The surface this nanobody covers is mostly helical: Gln88, Leu91, Leu92, Gln95 and Lys96 of its target, an excinuclease ABC C subunit domain protein from Bacteroidota. At the start, the binder's CDR1 and CDR2 loops gather around Gln88, while its framework meets the other four.

Target sequence: MECFVYIIYSEKLDQFYKGQTQNIQKRIERHNAGSEKATKAGCPWRFIWSGQKDSRSEALLLENKLKNLSRKRLIQFMLKYSEGFATQNELLFIQKLS

Starting nanobody: QVQLVESGGGVVQAGGSLRLSCAASGSGYRIESMAWYRQAPGNVRRLVAAIEDPDGSPNYEDSVRGRFTISRDNAENTVSLQMNSLKPEDTAIYYCNVQYIDLRTGKKKNSWGQGTQVTVSS

Computed backbone of the complex, before any changes:
Amino acid sequence: MECFVYIIYSEKLDQFYKGQTQNIQKRIERHNAGSEKATKAGCPWRFIWSGQKDSRSEALLLENKLKNLSRKRLIQFMLKYSEGFATQNELLFIQKLS
Amino acid sequence: QVQLVESGGGVVQAGGSLRLSCAASGSGYRIESMAWYRQAPGNVRRLVAAIEDPDGSPNYEDSVRGRFTISRDNAENTVSLQMNSLKPEDTAIYYCNVQYIDLRTGKKKNSWGQGTQVTVSS
Repeated sequence: MECFVYIIYSEKLDQFYKGQTQNIQKRIERHNAGSEKATKAGCPWRFIWSGQKDSRSEALLLENKLKNLSRKRLIQFMLKYSEGFATQNELLFIQKLS
Repeated sequence: QVQLVESGGGVVQAGGSLRLSCAASGSGYRIESMAWYRQAPGNVRRLVAAIEDPDGSPNYEDSVRGRFTISRDNAENTVSLQMNSLKPEDTAIYYCNVQYIDLRTGKKKNSWGQGTQVTVSS
């Protein structure tokens, strides 16, 4: 069973959101449909980074870690694990925020 | 599988030029992305320039745009970085990076060069 931790960004709010899912594309579409209270205010959300984990428990541990990071530390985490960026455009975008 | 040979680093004065080169060798793979990263002491490795696809357009970090030119030779699986108007801030270890598909497994992988030092003195 594939489990993903993901990071999306709202230009409107200048904020990151961290979550976990088994299907990144479907989850991001749900966020951008405005159907989730936690993320509705920040639509549209841009997919930035993801990491795959072998189990749901490992994905939840990583998700909790990312939620507890400051913005500066979250940016440094993504740059350290740069293979997780959706494309090099997102990598370059995050480098500009650092 | 994929082996990278880097060359071209060195010491130059500010305003000078260097050309880095990196050749990928081996068999059983299809190269997708070729890129140059750099790492200054005490910092994370950062993307400098990349060509994501064999026929794709270059992407550059803002600080090097207009000064550096990345180019790719798909027949020789070689990526080069022409660095002009060098500044002391460009001092770093430069790494070649290749993203490729392992044809035996179908999985995407990364390979990194050993790094080549570029030092720009004022």

Residues are numbered sequentially along each chain, with no antibody numbering scheme. Every structure and shift in binding here is a prediction, not a measurement.

## Design 1: S33Y/N59F/K108R

Problem: Binder Ser33 hydrogen-bonds to target Gln88, Asn59 grazes target Gln88, Asn89 and Leu92, and Lys108 has no steady partner. Does the S33Y/N59F/K108R variant lose affinity?

Solution: Yes, predicted affinity falls sharply. No reliable bound arrangement emerges, so contacts cannot explain why. The starting nanobody remains the parent sequence, the one we build on.

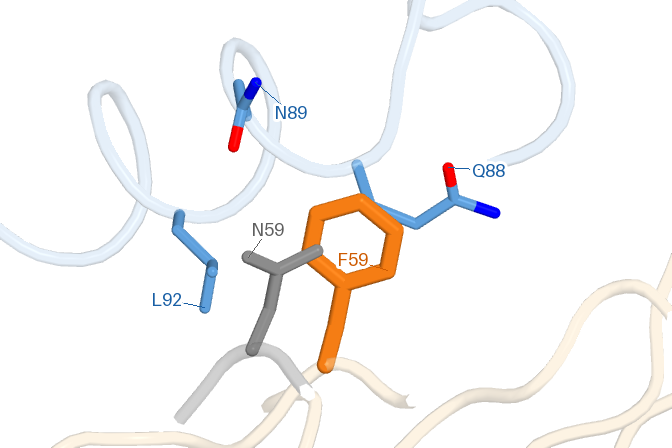
N59F beside target Gln88, Asn89 and Leu92, with the old side chain gray, the new one orange and target residues blue. These views use one predicted model apiece and draw its polar contacts as dashes; the text goes by what most predictions agree on, which may be fewer bonds.

## Design 2: S33Y/Q99I/K107R

Problem: Binder Ser33 bonds to target Gln88, which Gln99 in CDR3 only brushes; Lys107 makes no lasting contact. Your call on S33Y/Q99I/K107R: keep, cut, or indifferent?

Solution: Keep; predicted binding improves, and this becomes the parent sequence. Tyr33 rests against target Gln88 and Ile99 against target Glu83. Arg107 hydrogen-bonds to target Gln52 and forms a salt bridge with Asp54, while binder Asn110 gains a bond to Glu83. This wider CDR3 grip probably outweighs contacts lost at target Gln88 and Leu91.

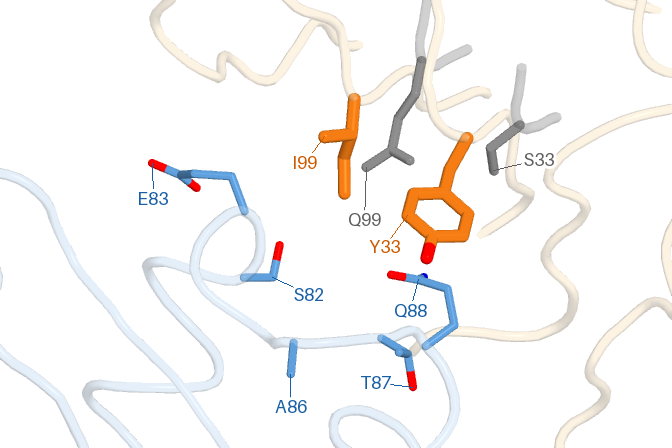
S33Y/Q99I near target Glu83 and Gln88.

## Design 3: N59F/K108R

Problem: Binder Asn59 skims target Gln88, Asn89 and Leu92, and Lys108 now skims target Glu83 and Phe85. Would N59F/K108R hurt how this binder sticks?

Solution: Yes, it's predicted to hurt badly. The binder cannot be placed with confidence, leaving the cause unclear.

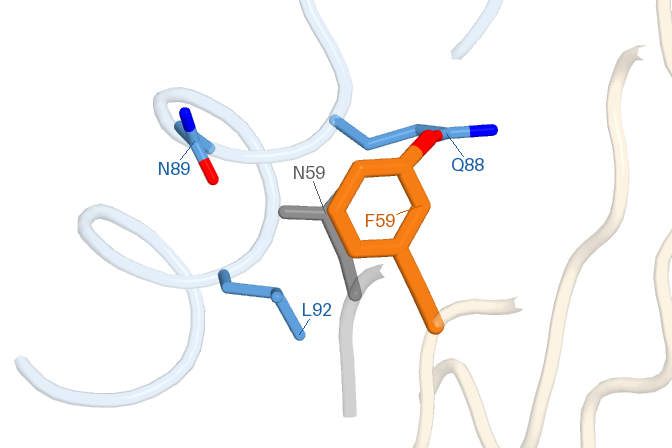
N59F with target Gln88, Asn89 and Leu92.

## Design 4: Y33F/R107T

Problem: Binder Tyr33 leans on target Gln88, and Arg107 holds target Gln52 and Asp54. Does Y33F/R107T lose affinity?

Solution: Yes, the computed loss is large, with no convincing complex. Threonine cannot make arginine's salt bridge, a plausible cause, though losing the tyrosine hydroxyl may matter too.

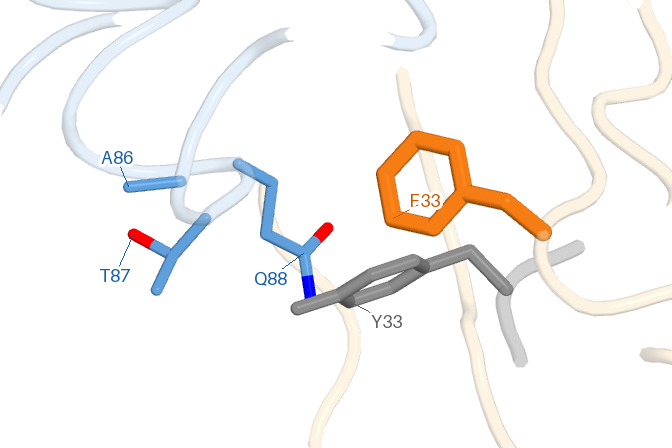
Y33F beside target Ala86, Thr87 and Gln88.

## Design 5: Y33M/N59H

Problem: Binder Tyr33 presses against target Gln88, which Asn59 only grazes. Y33M/N59H: keep, cut, or indifferent?

Solution: Cut; modelled binding worsens. Both new side chains contact Gln88, but binder Ala50 no longer does. Flexible methionine may support that glutamine less well than a flat ring.

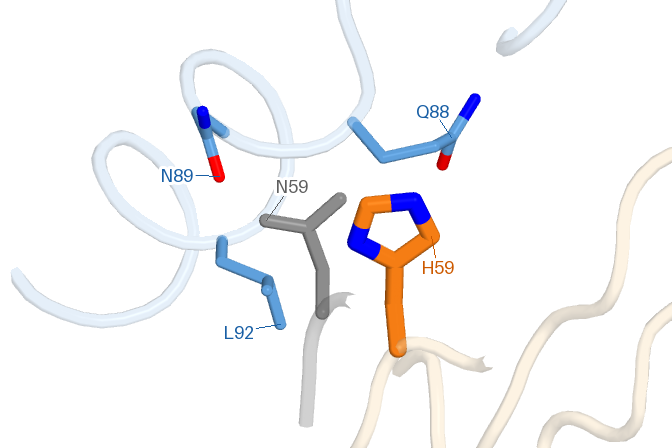
N59H near target Gln88, Asn89 and Leu92.

## Design 6: P54A/N59F/K108R

Problem: Binder Pro54 in CDR2 has no steady target contact, while Asn59 and Lys108 make only glancing ones. Would P54A/N59F/K108R hurt binding?

Solution: Yes, it should hurt severely, and no dependable complex appears. Any loop freedom gained by removing proline seems not to rescue the other two changes.

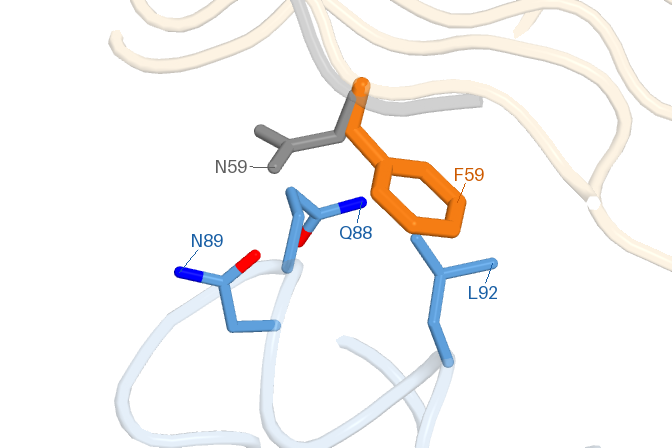
N59F overlaid on the parent's pose, with target Gln88, Asn89 and Leu92.

## Design 7: N59I/K108H

Problem: Binder Asn59 brushes target Gln88, Asn89 and Leu92; Lys108 brushes target Glu83 and Phe85. Does N59I/K108H lose affinity?

Solution: Yes, predicted affinity drops. Ile59 settles against Gln88 and Asn89, but His108 hardly reaches Glu83. Trading a positive charge for mostly neutral histidine near that acid may cost more than the packing earns.

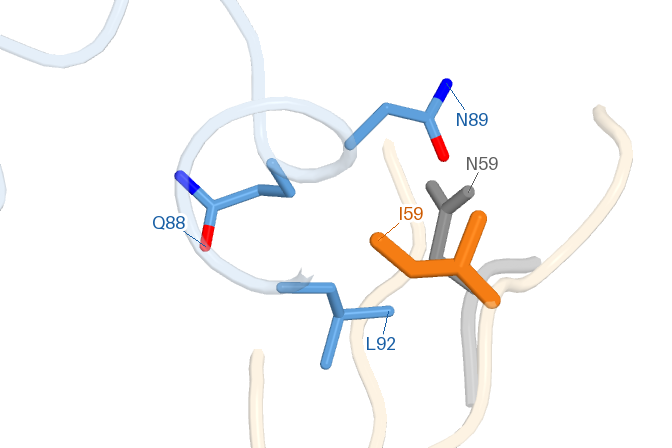
N59I with target Gln88, Asn89 and Leu92.

## Design 8: Y33N/A50Q/N59M

Problem: Binder Tyr33 and Ala50 sit against target Gln88, with Asn59 loosely alongside. What's the call on Y33N/A50Q/N59M?

Solution: Cut; computed binding is much weaker. Gln50 hydrogen-bonds to Gln88, and Met59 touches it and target Leu92. However, Asn33 has no steady contact and binder Leu47 leaves Leu92. The new contacts apparently cannot replace that aromatic and hydrophobic packing.

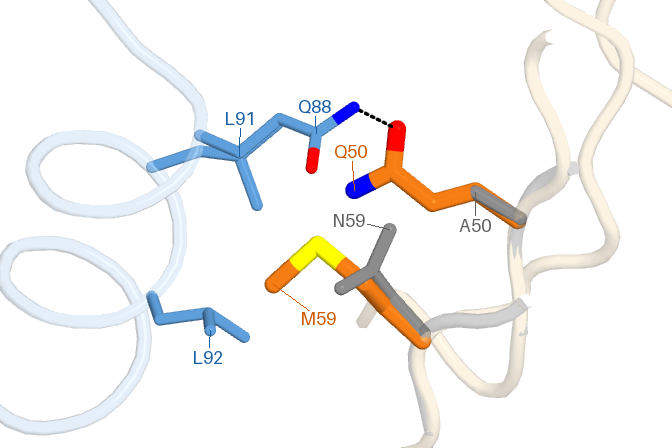
A50Q/N59M near target Gln88, Leu91 and Leu92, with the old binder overlaid on the new pose.

## Design 9: A50Y/I99T

Problem: Binder Ala50 contacts target Gln88, and Ile99 contacts target Glu83. Would A50Y/I99T hurt binding?

Solution: Yes, it's predicted to hurt. Tyr50 lies against target Gln88 and Leu92 and bonds to Asn89, but Thr99 loses touch. The binder shifts, breaking Arg107's salt bridge and Asn110's bond to Glu83. Extra bulk in one place and less in another may tip CDR3 away.

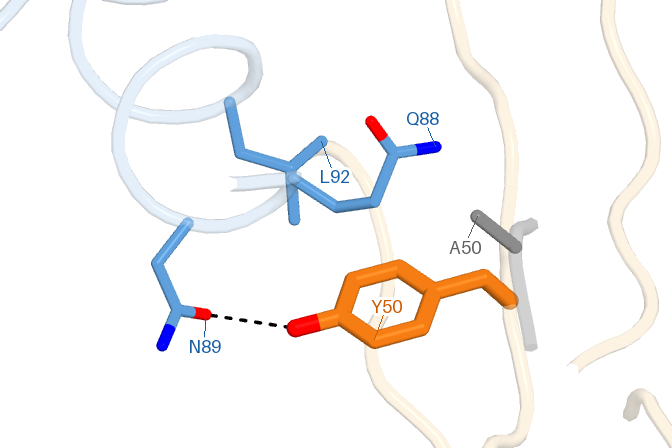
A50Y beside target Gln88, Asn89 and Leu92.

## Design 10: Y33E/N59D/R107H

Problem: Binder Tyr33 and, faintly, Asn59 touch target Gln88, while Arg107 engages target Gln52 and Asp54. Does Y33E/N59D/R107H lose affinity?

Solution: Yes, expected affinity plunges, and no trustworthy arrangement is found. Adding two acids while removing an arginine probably suits a surface bearing Asp54 and Glu83 poorly.

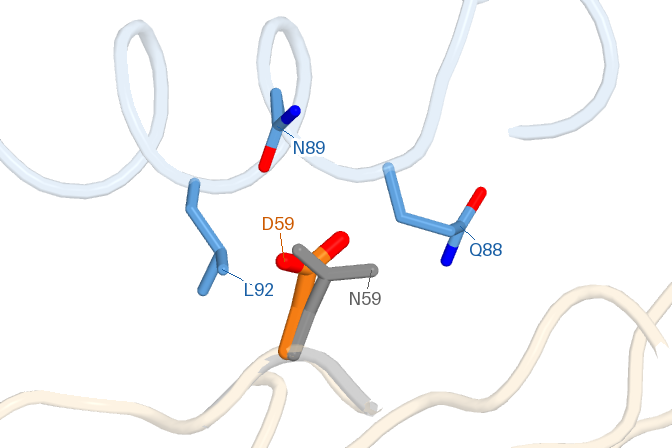
N59D overlaid on the parent's pose, with target Gln88, Asn89 and Leu92.

## Design 11: E32L/N110Q

Problem: Binder Glu32 in CDR1 has no steady partner, and Asn110 in CDR3 hydrogen-bonds to target Glu83. E32L/N110Q: keep, cut, or indifferent?

Solution: Keep; modelled binding improves, giving a new parent sequence. Gln110, one carbon longer, bonds to target Ser82, Glu83 and the Lys80 backbone. That reach is a likely reason. Leu32 makes no lasting contact, though removing a negative charge could also help.

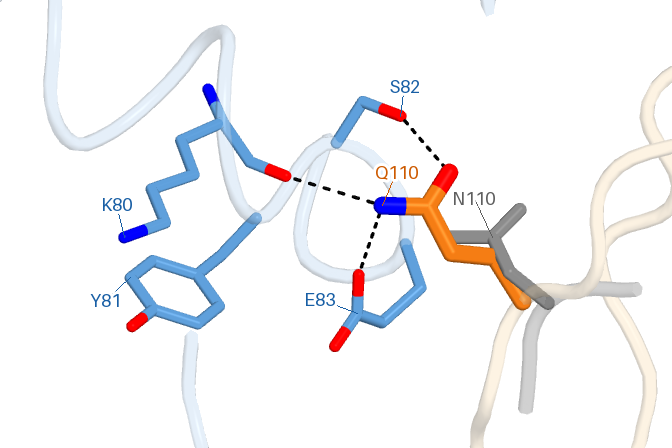
N110Q beside target Lys80, Tyr81, Ser82 and Glu83.

## Design 12: N59K/I99H

Problem: In this parent sequence, binder Asn59 rests on target Gln88 and Ile99 on target Glu83. Would N59K/I99H hurt binding?

Solution: Yes, it's predicted to hurt greatly. His99 contacts target Ser82 and Glu83, but Lys59 only skims the helix, and binder Arg107 loses its hydrogen bond to target Gln52. These modest losses don't fully explain the size of the drop.

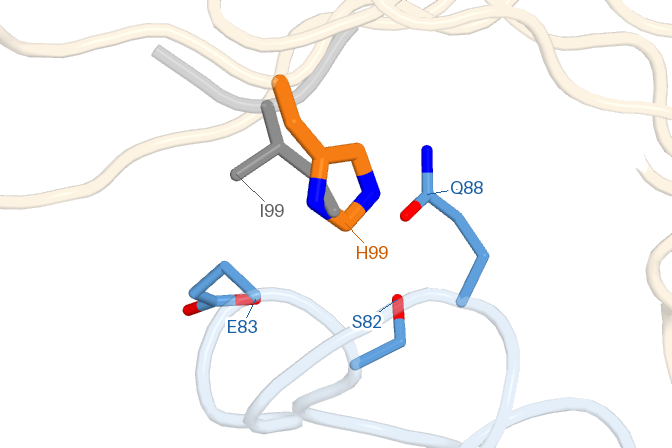
I99H near target Ser82, Glu83 and Gln88.

## Design 13: I99R/R107N/K108T

Problem: Binder Ile99 and Lys108 both lean on target Glu83; Arg107 holds target Gln52 and Asp54. Does I99R/R107N/K108T lose affinity?

Solution: Yes, computed affinity collapses, with no reliable placement. Two long positive side chains facing target acids are gone, and arginine at 99 seemingly cannot compensate.

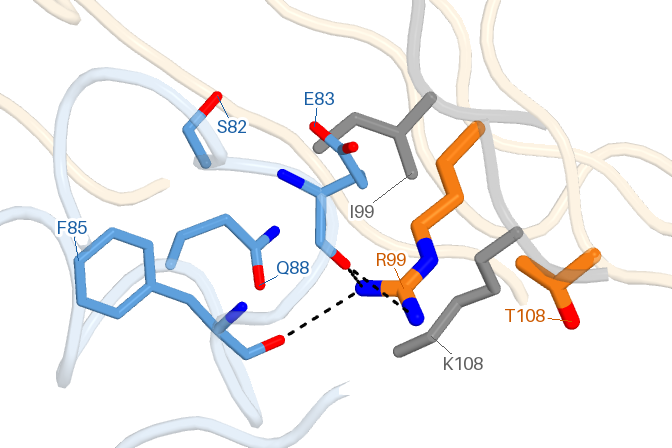
I99R/K108T with target Ser82, Glu83, Phe85 and Gln88.

## Design 14: N59F/K108R

Problem: Binder Asn59 lies against target Gln88, and Lys108 against target Glu83. Your call on N59F/K108R here: keep, cut, or indifferent?

Solution: Keep; predicted binding improves, and this becomes the parent sequence. Phe59 covers target Gln88 and Asn89. Arg108 keeps the Glu83 contact and hydrogen-bonds to the backbone of target Phe85. Design 3 differs only in lacking E32L/N110Q, so those changes may seat the binder where the larger side chains fit.

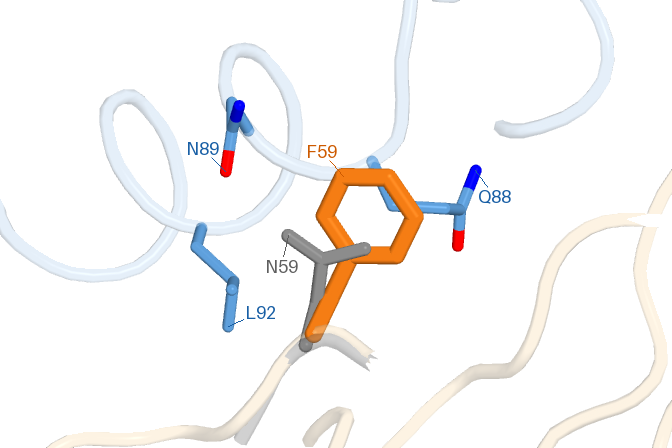
N59F beside target Gln88, Asn89 and Leu92.

## Design 15: F59L/R107N

Problem: Binder Phe59 covers target Gln88 and Asn89, while Arg107 touches target Gln52 and pairs with Asp54. Would F59L/R107N hurt binding?

Solution: Yes, the predicted damage is large. Leu59 keeps both contacts, but Asn107 merely brushes Gln52, and binder Arg108 and Gln110 lose contacts too. The missing salt bridge is the likelier culprit, though neither change is tested alone.

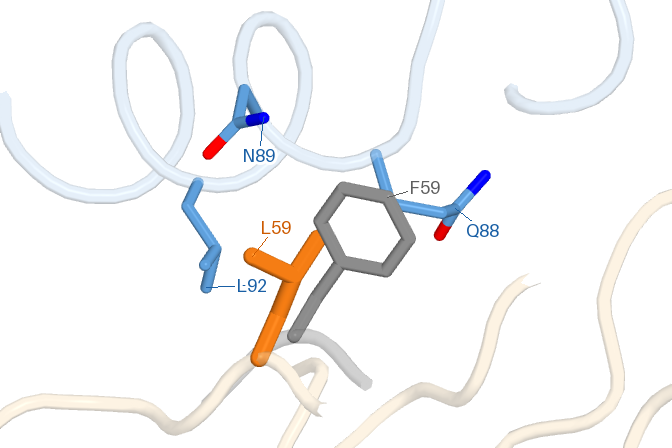
F59L near target Gln88, Asn89 and Leu92.

## Design 16: A50K/F59H/Q110N

Problem: Binder Ala50 and Phe59 meet target Gln88; Gln110 bonds to target Lys80, Ser82 and Glu83. Does A50K/F59H/Q110N lose affinity?

Solution: Yes, modelled affinity falls steeply, without a credible complex. Lysine may crowd Gln88, and shorter asparagine may miss some of glutamine's partners.

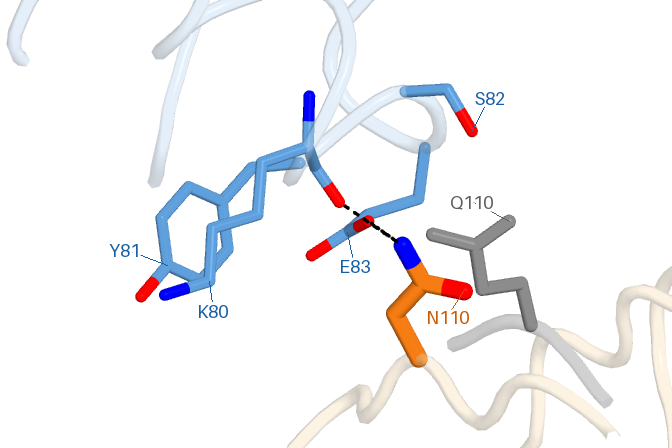
Q110N beside target Lys80, Tyr81, Ser82 and Glu83.

## What this target wants

Design 14 is best overall. It carries E32L/S33Y/N59F/Q99I/K107R/K108R/N110Q and is predicted to bind far better than the starting nanobody.

Final sequence: QVQLVESGGGVVQAGGSLRLSCAASGSGYRILYMAWYRQAPGNVRRLVAAIEDPDGSPFYEDSVRGRFTISRDNAENTVSLQMNSLKPEDTAIYYCNVIYIDLRTGRRKQSWGQGTQVTVSS

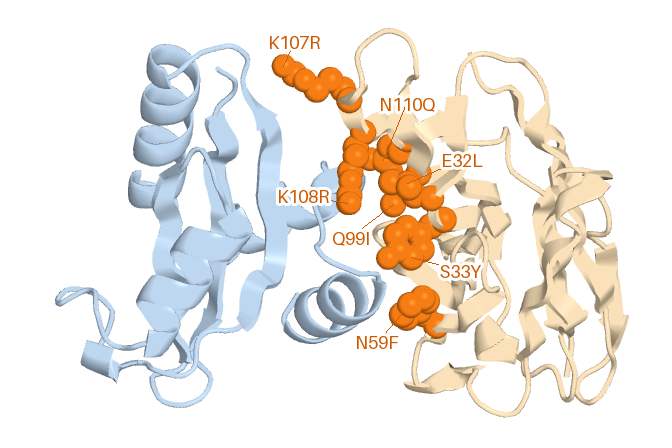
The final complex, with the target pale blue, the binder pale orange and side chains that differ from the start as orange spheres.

The predictions favor surrounding target Gln88 with binder Tyr33, Phe59 and a small Ala50. In CDR3, they favor hydrophobic Ile99 against target Glu83, long positive Arg107 and Arg108 toward target Asp54 and Glu83, and the Gln110 amide reaching target Lys80, Ser82 and Glu83. The unchanged framework holds the rest: binder Leu47 meets target Leu91 and Leu92, Arg46 bonds to target Gln95 and Ser98, and Asp62 pairs with target Lys96.

They disfavor enlarging Ala50, adding acids, or replacing Tyr33, Ile99 or Arg107, though each warning comes from changes made in combination. Context matters too: N59F/K108R is predicted to help only with E32L/N110Q in place.